Nanobody mutations at the surface of Jg2784

The binder, a nanobody, covered a patch of helices and adjoining loops on the Jg2784 protein from Ditrysia, where aromatic and aliphatic side chains lay beside basic ones. All structures and effects on binding are a prediction model's plausible estimates, and none was measured.

Target, possibly a single domain: MWRRTAQAELFRQWQGRLEAPSAGQRTIEAIRPVLQQWVKRKHGTLTFHLAQVLSGHGCFGRYLFKVAGREPTEVCHECGCATDTAQHTLADCPKWAESRKALVATVGQDLSLPAVVRAMVGSDRSWEAVVSFCEDVMVQKELAERLREDDVDSNPLRRRRVGRRQLAHNRRLPP

Starting nanobody: DVQLVESGGGLVQPGGSLRLSCAASESTISDYFMAWYRQGPGEQRELVAVIDPKGNSGYADSVKGRFTISRDNAKNMVYLLMSNLRPEDTAVYYCNRLFDDPWGQGTQVTVSS

Modelled complex:
């Protein structure tokens, strides 16, 4: 029996991946033009939250849904956008508009990943502005996500009444 | 595409040390940002440590000062030295390029007294 239909579907999927690279591949392609400058730079430290934003591997709806398997959707819990990505957080999410003002003042209006990476390798001031934005935003996103997980894991009524965490807290009576 | 195999996991007592290895084949990894991830029982898969092509590294707060990521580009290897292990470090550990989604079988680390 010839399985031409299955082979044709595999080929079509493979062709689509070559023509529309994954999110991680798009990040790699954005950094590649400046990779030599990245390696040879005399400024800037790779921080953990910076790495999360550059990779999309962190507290983002897409990652939490597609990779971590802990969210039911990719929705941004901060603004309701359908797909919460690192690029959405960096450039678009209205929750971070105030924090983004300081970033824009330093690196410019174009917050696409290629433009941000170019600015970072170009100056210490731009690098530090991006790092500060990533720290501020990602700490808040991580806290909010932790609270949502606790709420789901702890029945809301149990959390309010005497959940396991609540029992531990109550046992630590003040002096 | 690149093939990555994690190894070096095992059972250790609290306070112990382990060195995980990530062997790359099929392609070189010298130009890639590399990372270790972990997933504990009932936990999300989380990024633990990263290393760029220059050798600069970053760590999750939970492991900072205890874990060290390193690379040997000539051998196409990435390592994670884990010291002063705690029960909460129990997880399956995965290696991958930072910008790719983490896949694979991983290597189990169990910290138990």
């Amino acid at each position: 029996m010839w399985r031409r239909t299955a082979q044709a579907e595999l080929f079509r999927q493979w062709q689509g991946r070559l023509e529309a690279p994954s999110a991680g591949q798009r990040t790699i392609e954005a950094i590649r033009p400046v990779l030599q400058q990245w390696v040879k730079r005399k400024h800037g430290t790779l921080t953990f939250h910076l790495a999360q934003v550059l990779s999309g591997h962190g507290c983002f709806g897409r990652y939490l849904f597609k990779v971590a398997g802990r969210e039911p959707t990719e929705v941004c819990h901060e603004c309701g956008c359908a797909t919460d990505t690192a690029q959405h957080t960096l450039a678009d999410c209205p929750k971070w508009a105030e924090s983004r003002k300081a970033l824009v003042a330093t690196v410019g209006q174009d917050l696409s990943l290629p433009a941000v990476v170019r600015a970072m390798v170009g100056s210490d001031r731009s690098w530090e502005a991006v790092v500060s934005f990533c720290e501020d935003v990602m700490v808040q996103k991580e806290l909010a996500e932790r609270l949502r997980e606790d709420d789901v894991d702890s029945n809301p009524l149990r959390r309010r009444r005497v959940g396991r965490r609540q029992l531990a807290h109550n046992r630590r009576l003040p002096p | 595409d690149v093939q990555l195999v994690e190894s070096g996991g095992g059972l250790v007592q609290p306070g112990g040390s382990l060195r995980l290895s990530c062997a790359a084949s099929e392609s070189t990894i010298s130009d890639y940002f590399m990372a270790w991830y972990r997933q504990g029982p009932g936990e999300q898969r989380e990024l633990v440590a990263v290393i760029d092509p220059k050798g600069n590294s970053g760590y999750a707060d939970s492991v900072k000062g205890r874990f060290t990521i390193s690379r040997d580009n000539a051998k196409n290897m990435v390592y994670l030295l884990m010291s002063n292990l705690r029960p909460e470090d129990t997880a399956v550990y995965y290696c991958n390029r930072l910008f790719d989604d983490p896949w694979g079988q991983g290597t189990q680390v169990t910290v138990s007294s």

Residues are numbered sequentially along each chain, not by an antibody scheme. Each round mutated the current lead, initially the starting nanobody, and was compared with it.

Round 1. P102L replaced a CDR3 proline that rested against target V67. The mutation was predicted to diminish binding sharply, and the variant could not be placed reliably on the target. Leucine is also nonpolar, so the loss may reflect its larger size or the missing backbone restraint of proline.

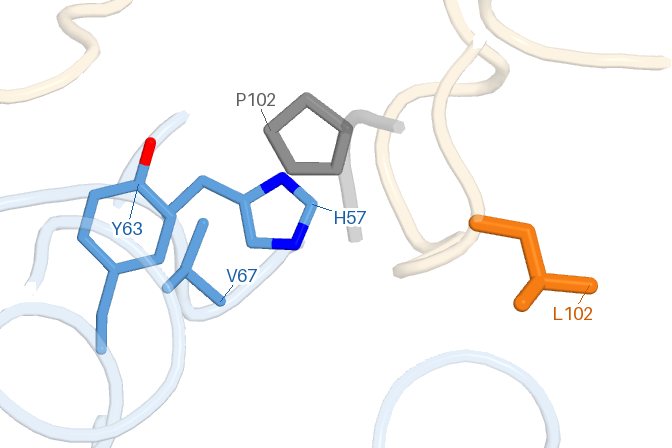
P102L laid onto the earlier pose near target H57, Y63 and V67, with the old side chain gray, the new one orange and target residues blue. These views use one predicted model apiece and draw its polar contacts as dashes; some don't hold up in repeat predictions, and the text doesn't count them.

Round 2. F33M changed a CDR1 phenylalanine that lay against target W38 and L46. Binding was predicted to weaken greatly, and no dependable pose emerged. A flexible methionine probably could not replace the flat, rigid ring against these hydrophobic side chains.

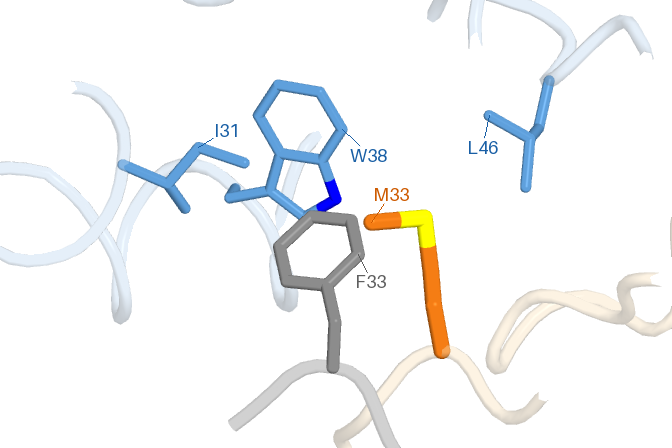
F33M with target I31, W38 and L46.

Round 3. P53V/L98Y altered a CDR2 proline that grazed target V39 and a CDR3 leucine that contacted target A51 and S55, with a backbone hydrogen bond to target H57. The pair was predicted to be highly damaging and left the pose uncertain. Tyrosine may have been too bulky beside these small residues, although the mutations were not separated.

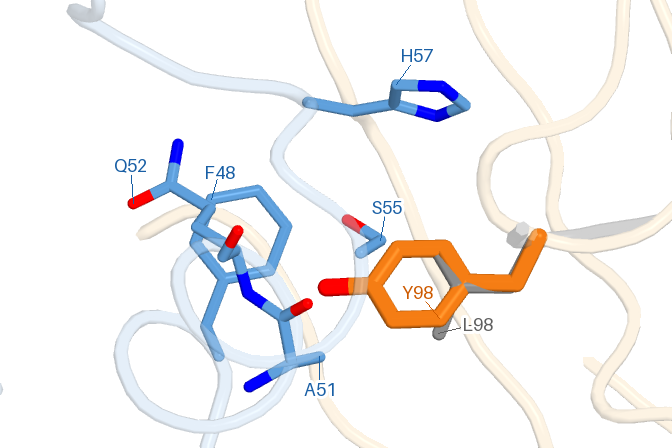
L98Y laid onto the earlier pose near target F48, A51, Q52, S55 and H57.

Round 4. D52H/Y59I changed two CDR2 residues. D52 hydrogen-bonded to target W38, formed a salt bridge with target R41 and contacted target L46, whereas Y59 only brushed target F48. A large drop in binding was predicted, with no trustworthy placement. Loss of the carboxylate was a plausible cause, but Y59I may have contributed.

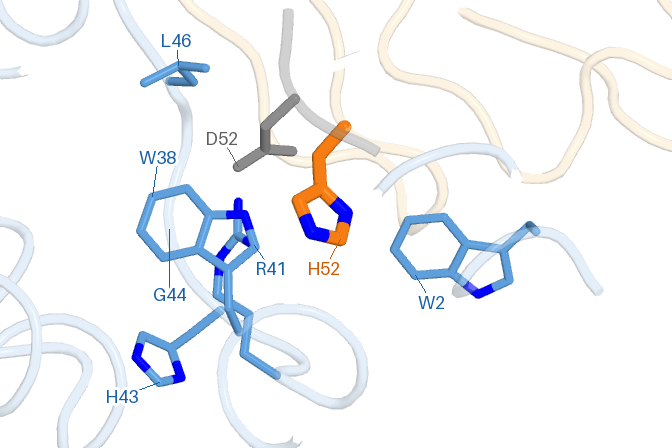
D52H with target W38, R41, G44 and L46.

Round 5. F33H/Y59S exchanged the ring beside target W38 and L46 and the tyrosine at the edge of target F48. This combination was predicted to weaken binding, and its pose was unresolved. Histidine is aromatic but smaller and more polar than phenylalanine, which may suit that greasy surface poorly. The role of the serine remained unknown.

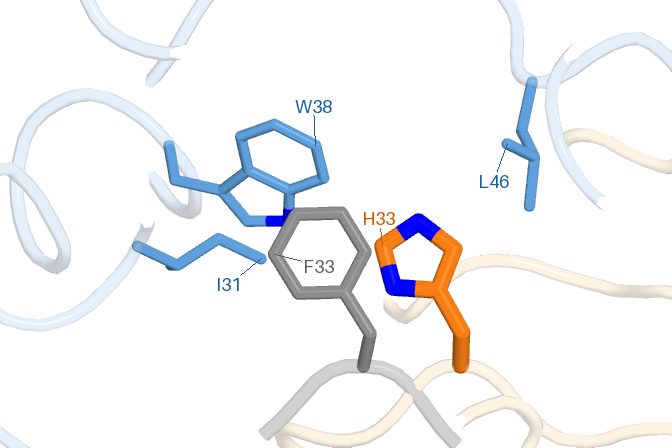
F33H with target I31, W38 and L46.

Round 6. D31L/F99M replaced a CDR1 aspartate that skimmed target L35 and a CDR3 phenylalanine lying across target G24, T27, I28, I31, L54 and S55. The pair was predicted to boost binding and became the current lead. In a shifted pose, L31 lightly touched target I28, R32 and L35, and M99 met target G24 and Q25. Framework Q44 gained a hydrogen bond to target R70, while binder L98 lost its links to target A51 and H57, and binder Y37 its packing against H57. Removing a charge near hydrophobic residues may have helped, but the contacts did not clearly explain the gain.

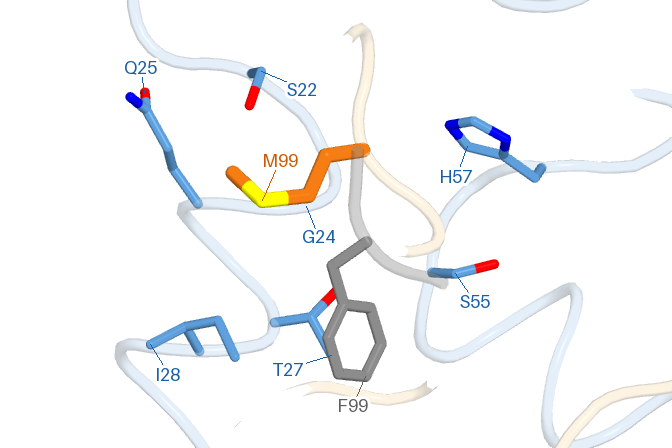
F99M with target G24, Q25, T27, I28, S55 and H57.

Round 7. S57D put an acid in place of a CDR2 serine in marginal contact with target L46. It was predicted to diminish binding severely. The aspartate made the same faint contact, so the interface offered little explanation. A charge beside leucine, or a disturbed CDR2 conformation, may have been responsible.

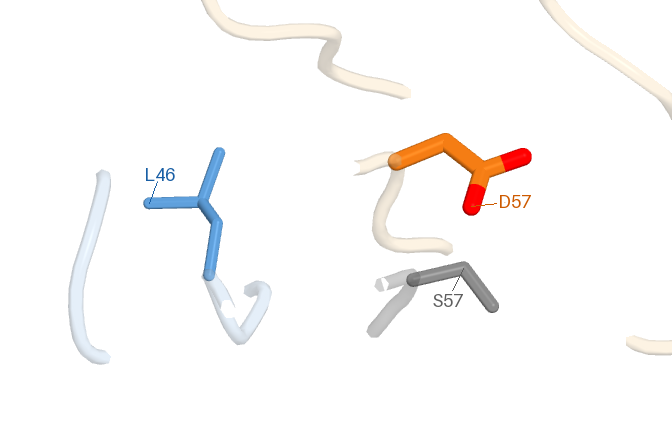
S57D with target L46.

Round 8. S57T/M99L changed that serine near target L46 and the methionine adjoining target G24 and Q25. Although chemically conservative, the pair was predicted to be very damaging, and no reliable complex was obtained. Both new side chains are branched and may have fitted less easily, but neither could be singled out.

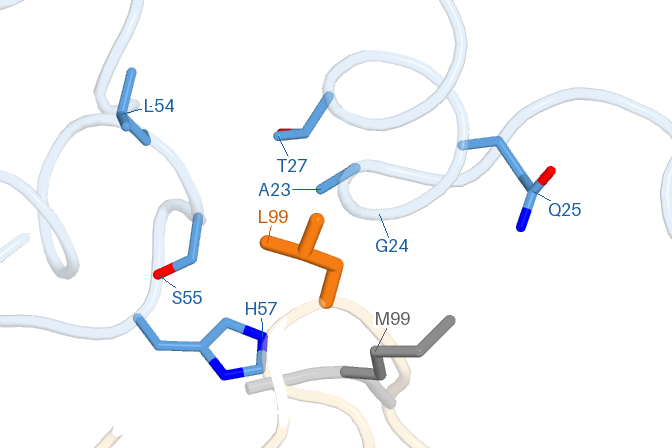
M99L with target G24, Q25, T27, L54, S55 and H57.

Round 9. S57Y/M99R placed an aromatic ring at the position near target L46 and a positive charge at the one near target G24 and Q25. Predicted binding weakened greatly, again without a settled pose. Every replacement for binder S57 was larger than serine, suggesting limited room, although only aspartate was tried alone.

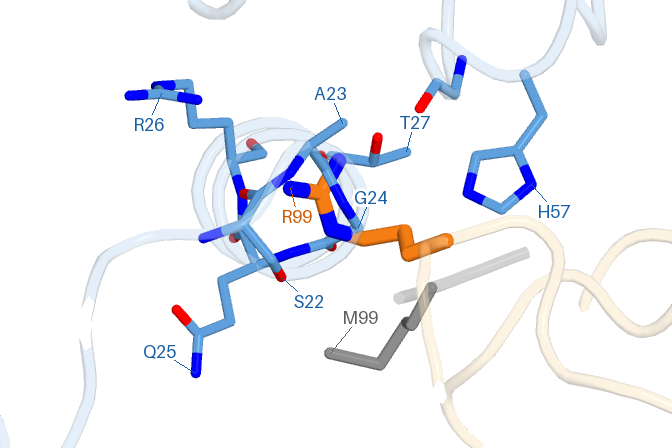
M99R laid onto the earlier pose near target G24, Q25, R26, T27 and H57.

Round 10. Y32N removed a CDR1 ring that leaned on target I28. The mutation was predicted to diminish binding. The pose moved and N32 made no persistent contact, presumably because a short, polar amide could not cover the isoleucine as tyrosine had.

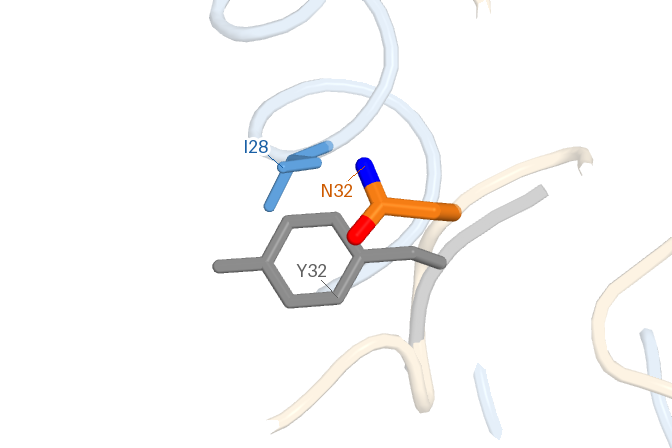
Y32N with target I28.

Round 11. K54W/M99T replaced the methionine beside target G24 and Q25 and a CDR2 lysine that contacted target V39 and hydrogen-bonded to the backbone of target R41, close to that residue's like charge. The prediction was for much weaker binding. The nanobody shifted, with W54 against target L10, W14, L35, W38 and V39, and the T99 backbone bonded to target H57. Binder L31 and Y32 also found new partners, but the salt bridge from binder D52 to target R41 and the bond from binder Q44 to target R70 disappeared. The added hydrophobic contact apparently did not compensate for the lost polar links.

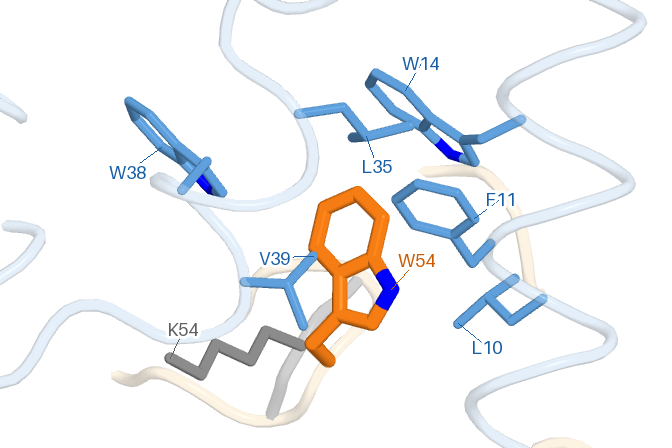
K54W with target L10, W14, L35, W38 and V39, the old binder laid onto the new pose.

Round 12. G58P changed a CDR2 glycine that only skirted target L46 and F48. It was predicted to strengthen binding and was carried forward. P58 sat against target L46, T47 and F48 in an adjusted pose. Binder N56 reached target L46, binder K54 bonded to the target V39 backbone, and binder Q44 gained contact with target A68 while losing its bond to R70. The salt bridge from binder D52 to target R41 was lost, as was the like-charge approach of K54 to that arginine. A small side chain probably filled space that glycine had left empty, and may have steadied the backbone.

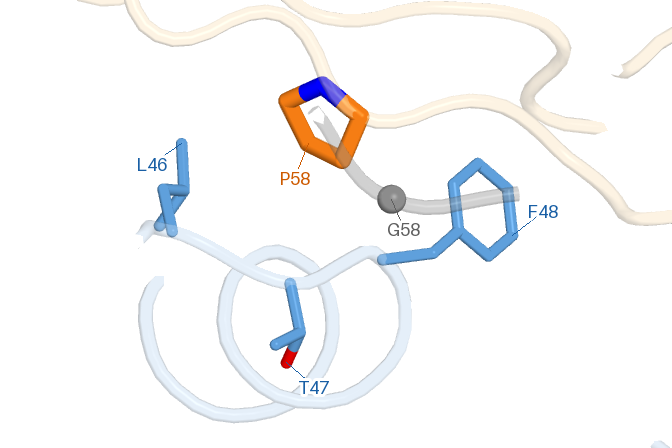
G58P with target L46, T47 and F48.

Round 13. K54F/M99L exchanged the lysine bonded to the backbone of target V39 and R41, and the methionine that now touched target I28. Together they were predicted to diminish binding greatly. The pose changed: F54 lay on target L35, W38 and V39, L99 scarcely reached target H57, and binder F33 left target W38 and met T27. Phenylalanine cannot donate the lysine's hydrogen bonds, a possible cause, but M99L was also present in the poorly scoring pair of round 8.

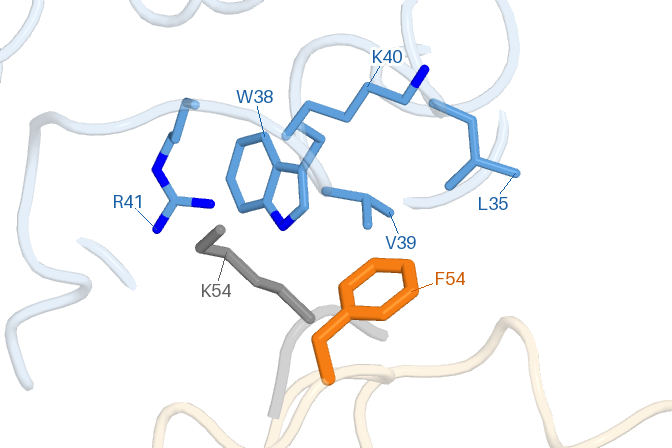
K54F with target L35, W38, V39, K40 and R41.

Round 14. P58D replaced the proline seated against target L46, T47 and F48. It was predicted to be tolerated, with binding about unchanged, and the current lead was kept. In a shifted pose, D58 retained contact with target T47 and F48 and hydrogen-bonded to the F48 backbone. Binder D52 regained its salt bridge with target R41, while binder Q44, N56 and M99 lost packing. Polar gains seemed to offset these losses, suggesting that proline was not uniquely suitable.

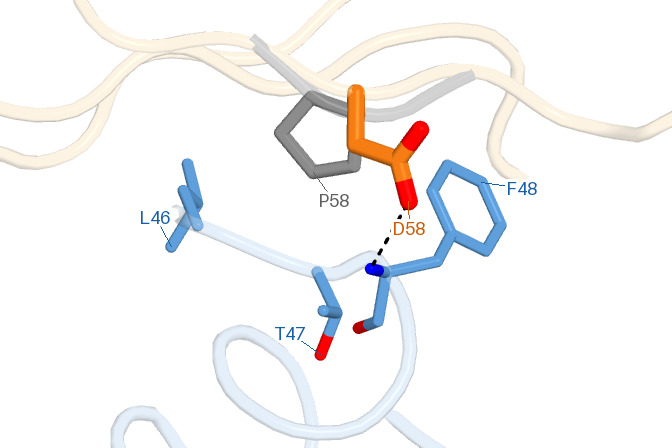
P58D with target L46, T47 and F48, the old binder laid onto the new pose.

Round 15. L31F/D101G changed a CDR1 leucine and a CDR3 aspartate, neither of which held a steady target contact in the current lead. The pair was predicted to be advantageous and was adopted. The pose shifted and F31 rested on target L35, while G101 remained out of contact. The larger ring may have bridged a gap to the helix, or glycine may have relaxed CDR3; the effects were not isolated.

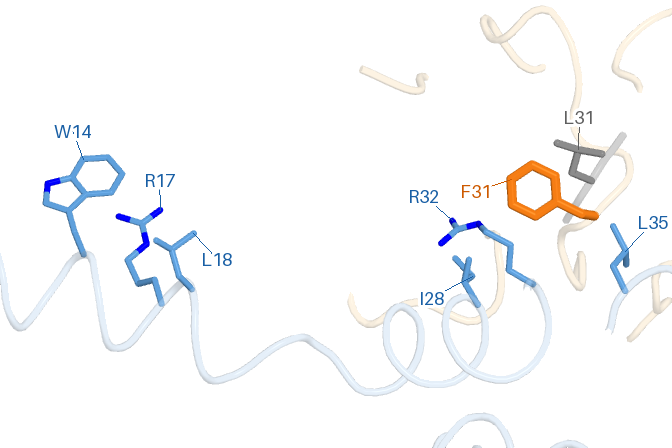
L31F with target W14, R17, I28, R32 and L35.

Round 16. N56A/L98R replaced a CDR2 asparagine that hydrogen-bonded to target R41 and the target L46 backbone, and the leucine next to target S55. Binding was predicted to weaken sharply, and the placement became unreliable. Alanine could not make the amide's bonds, and arginine, like the earlier tyrosine, may have been too large at position 98.

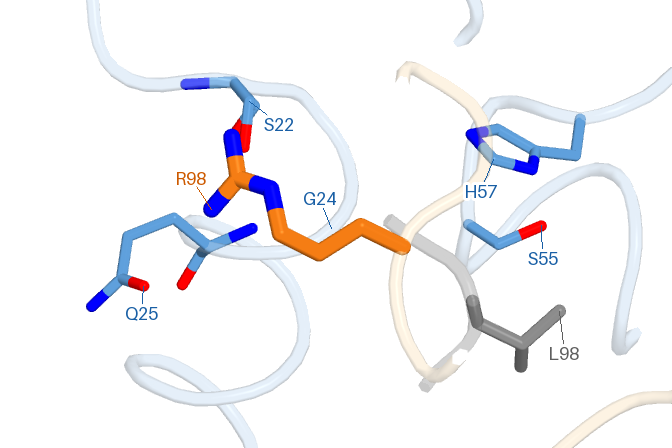
L98R laid onto the earlier pose near target S22, G24, Q25, S55 and H57.

Round 17. K54W/D100L removed the lysine bonded to the backbone of target V39 and R41, and a CDR3 aspartate that hydrogen-bonded to target H57 and touched target V67. The combination was predicted to be severely damaging and gave no credible pose. Either loss of polar bonding could have accounted for this.

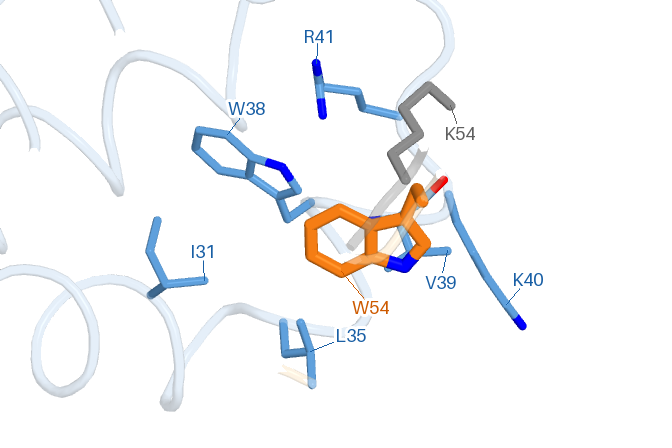
K54W laid onto the earlier pose near target L35, W38, V39, K40 and R41.

Round 18. P53F/Y59L changed the proline now against target L35 and the tyrosine bordering target F48. The pair was predicted to be tolerated but did not displace the current lead. F53 spread over target W14, L35, W38 and V39, binder F31 reached target W14 and R17, and L59 stayed peripheral. However, binder F33 lost target L46, and binder D52 and K54 lost their bonds to target W38 and V39, respectively. The gains and losses appeared to cancel.

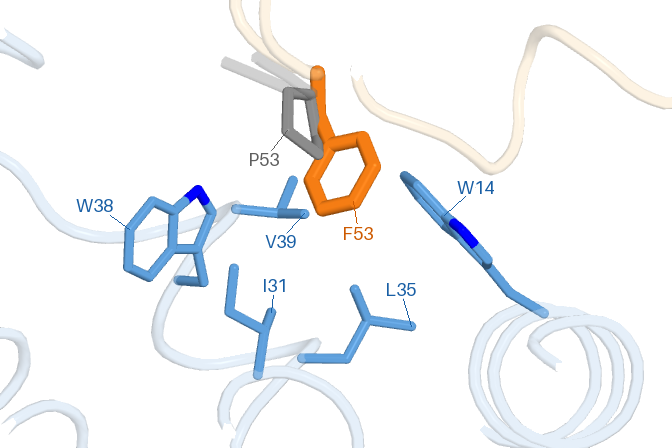
P53F with target W14, I31, L35, W38 and V39.

The best design came from round 15 and differed from the start by D31F/G58P/F99M/D101G. It had a confidently modelled interface and was predicted to bind far more strongly than the starting nanobody.

Final nanobody: DVQLVESGGGLVQPGGSLRLSCAASESTISFYFMAWYRQGPGEQRELVAVIDPKGNSPYADSVKGRFTISRDNAKNMVYLLMSNLRPEDTAVYYCNRLMDGPWGQGTQVTVSS

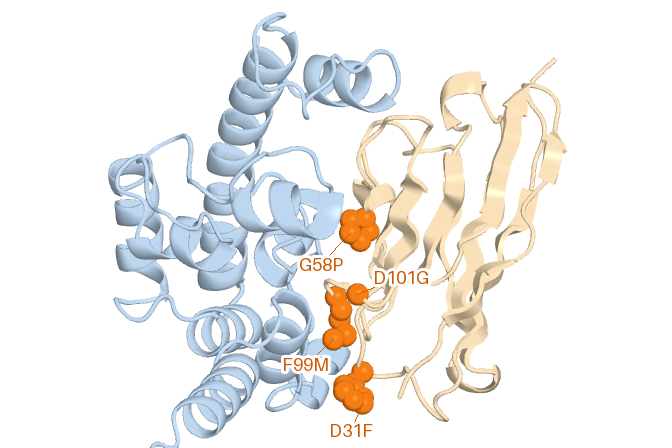
The final complex, with the target pale blue, the binder pale orange and side chains that differ from the start as orange spheres.

Overall, the predictions favored aromatic CDR1 residues against the target's hydrophobic surface: binder F31 on L35, Y32 on I28, and F33 on I31, W38 and L46. In CDR2 they favored hydrogen-bonding side chains, with binder D52, K54 and N56 addressing target W38, R41 and the nearby backbone. Binder position 58 suited a compact side chain, proline or aspartate, against target T47 and F48, while position 57 was best left as serine.

In CDR3, the favored design kept L98 beside target S55, D100 bonded to target H57, and P102. It also kept M99, whose role the final contacts did not explain. The unmutated framework supplied Y37 at target H57, Q44 at target A68 and R70, L47 at target F48 and W103 at target V67.

The predictions argued against removing the rings at binder positions 32 and 33, charging position 57 or replacing P102 with leucine. Less certainly, because these mutations came in pairs, they disfavored enlarging L98 and trading the polar groups at positions 52, 54, 56 and 100 for aromatic or nonpolar ones. Extra hydrophobic contact brought no predicted benefit when it came at the cost of those CDR2 hydrogen bonds.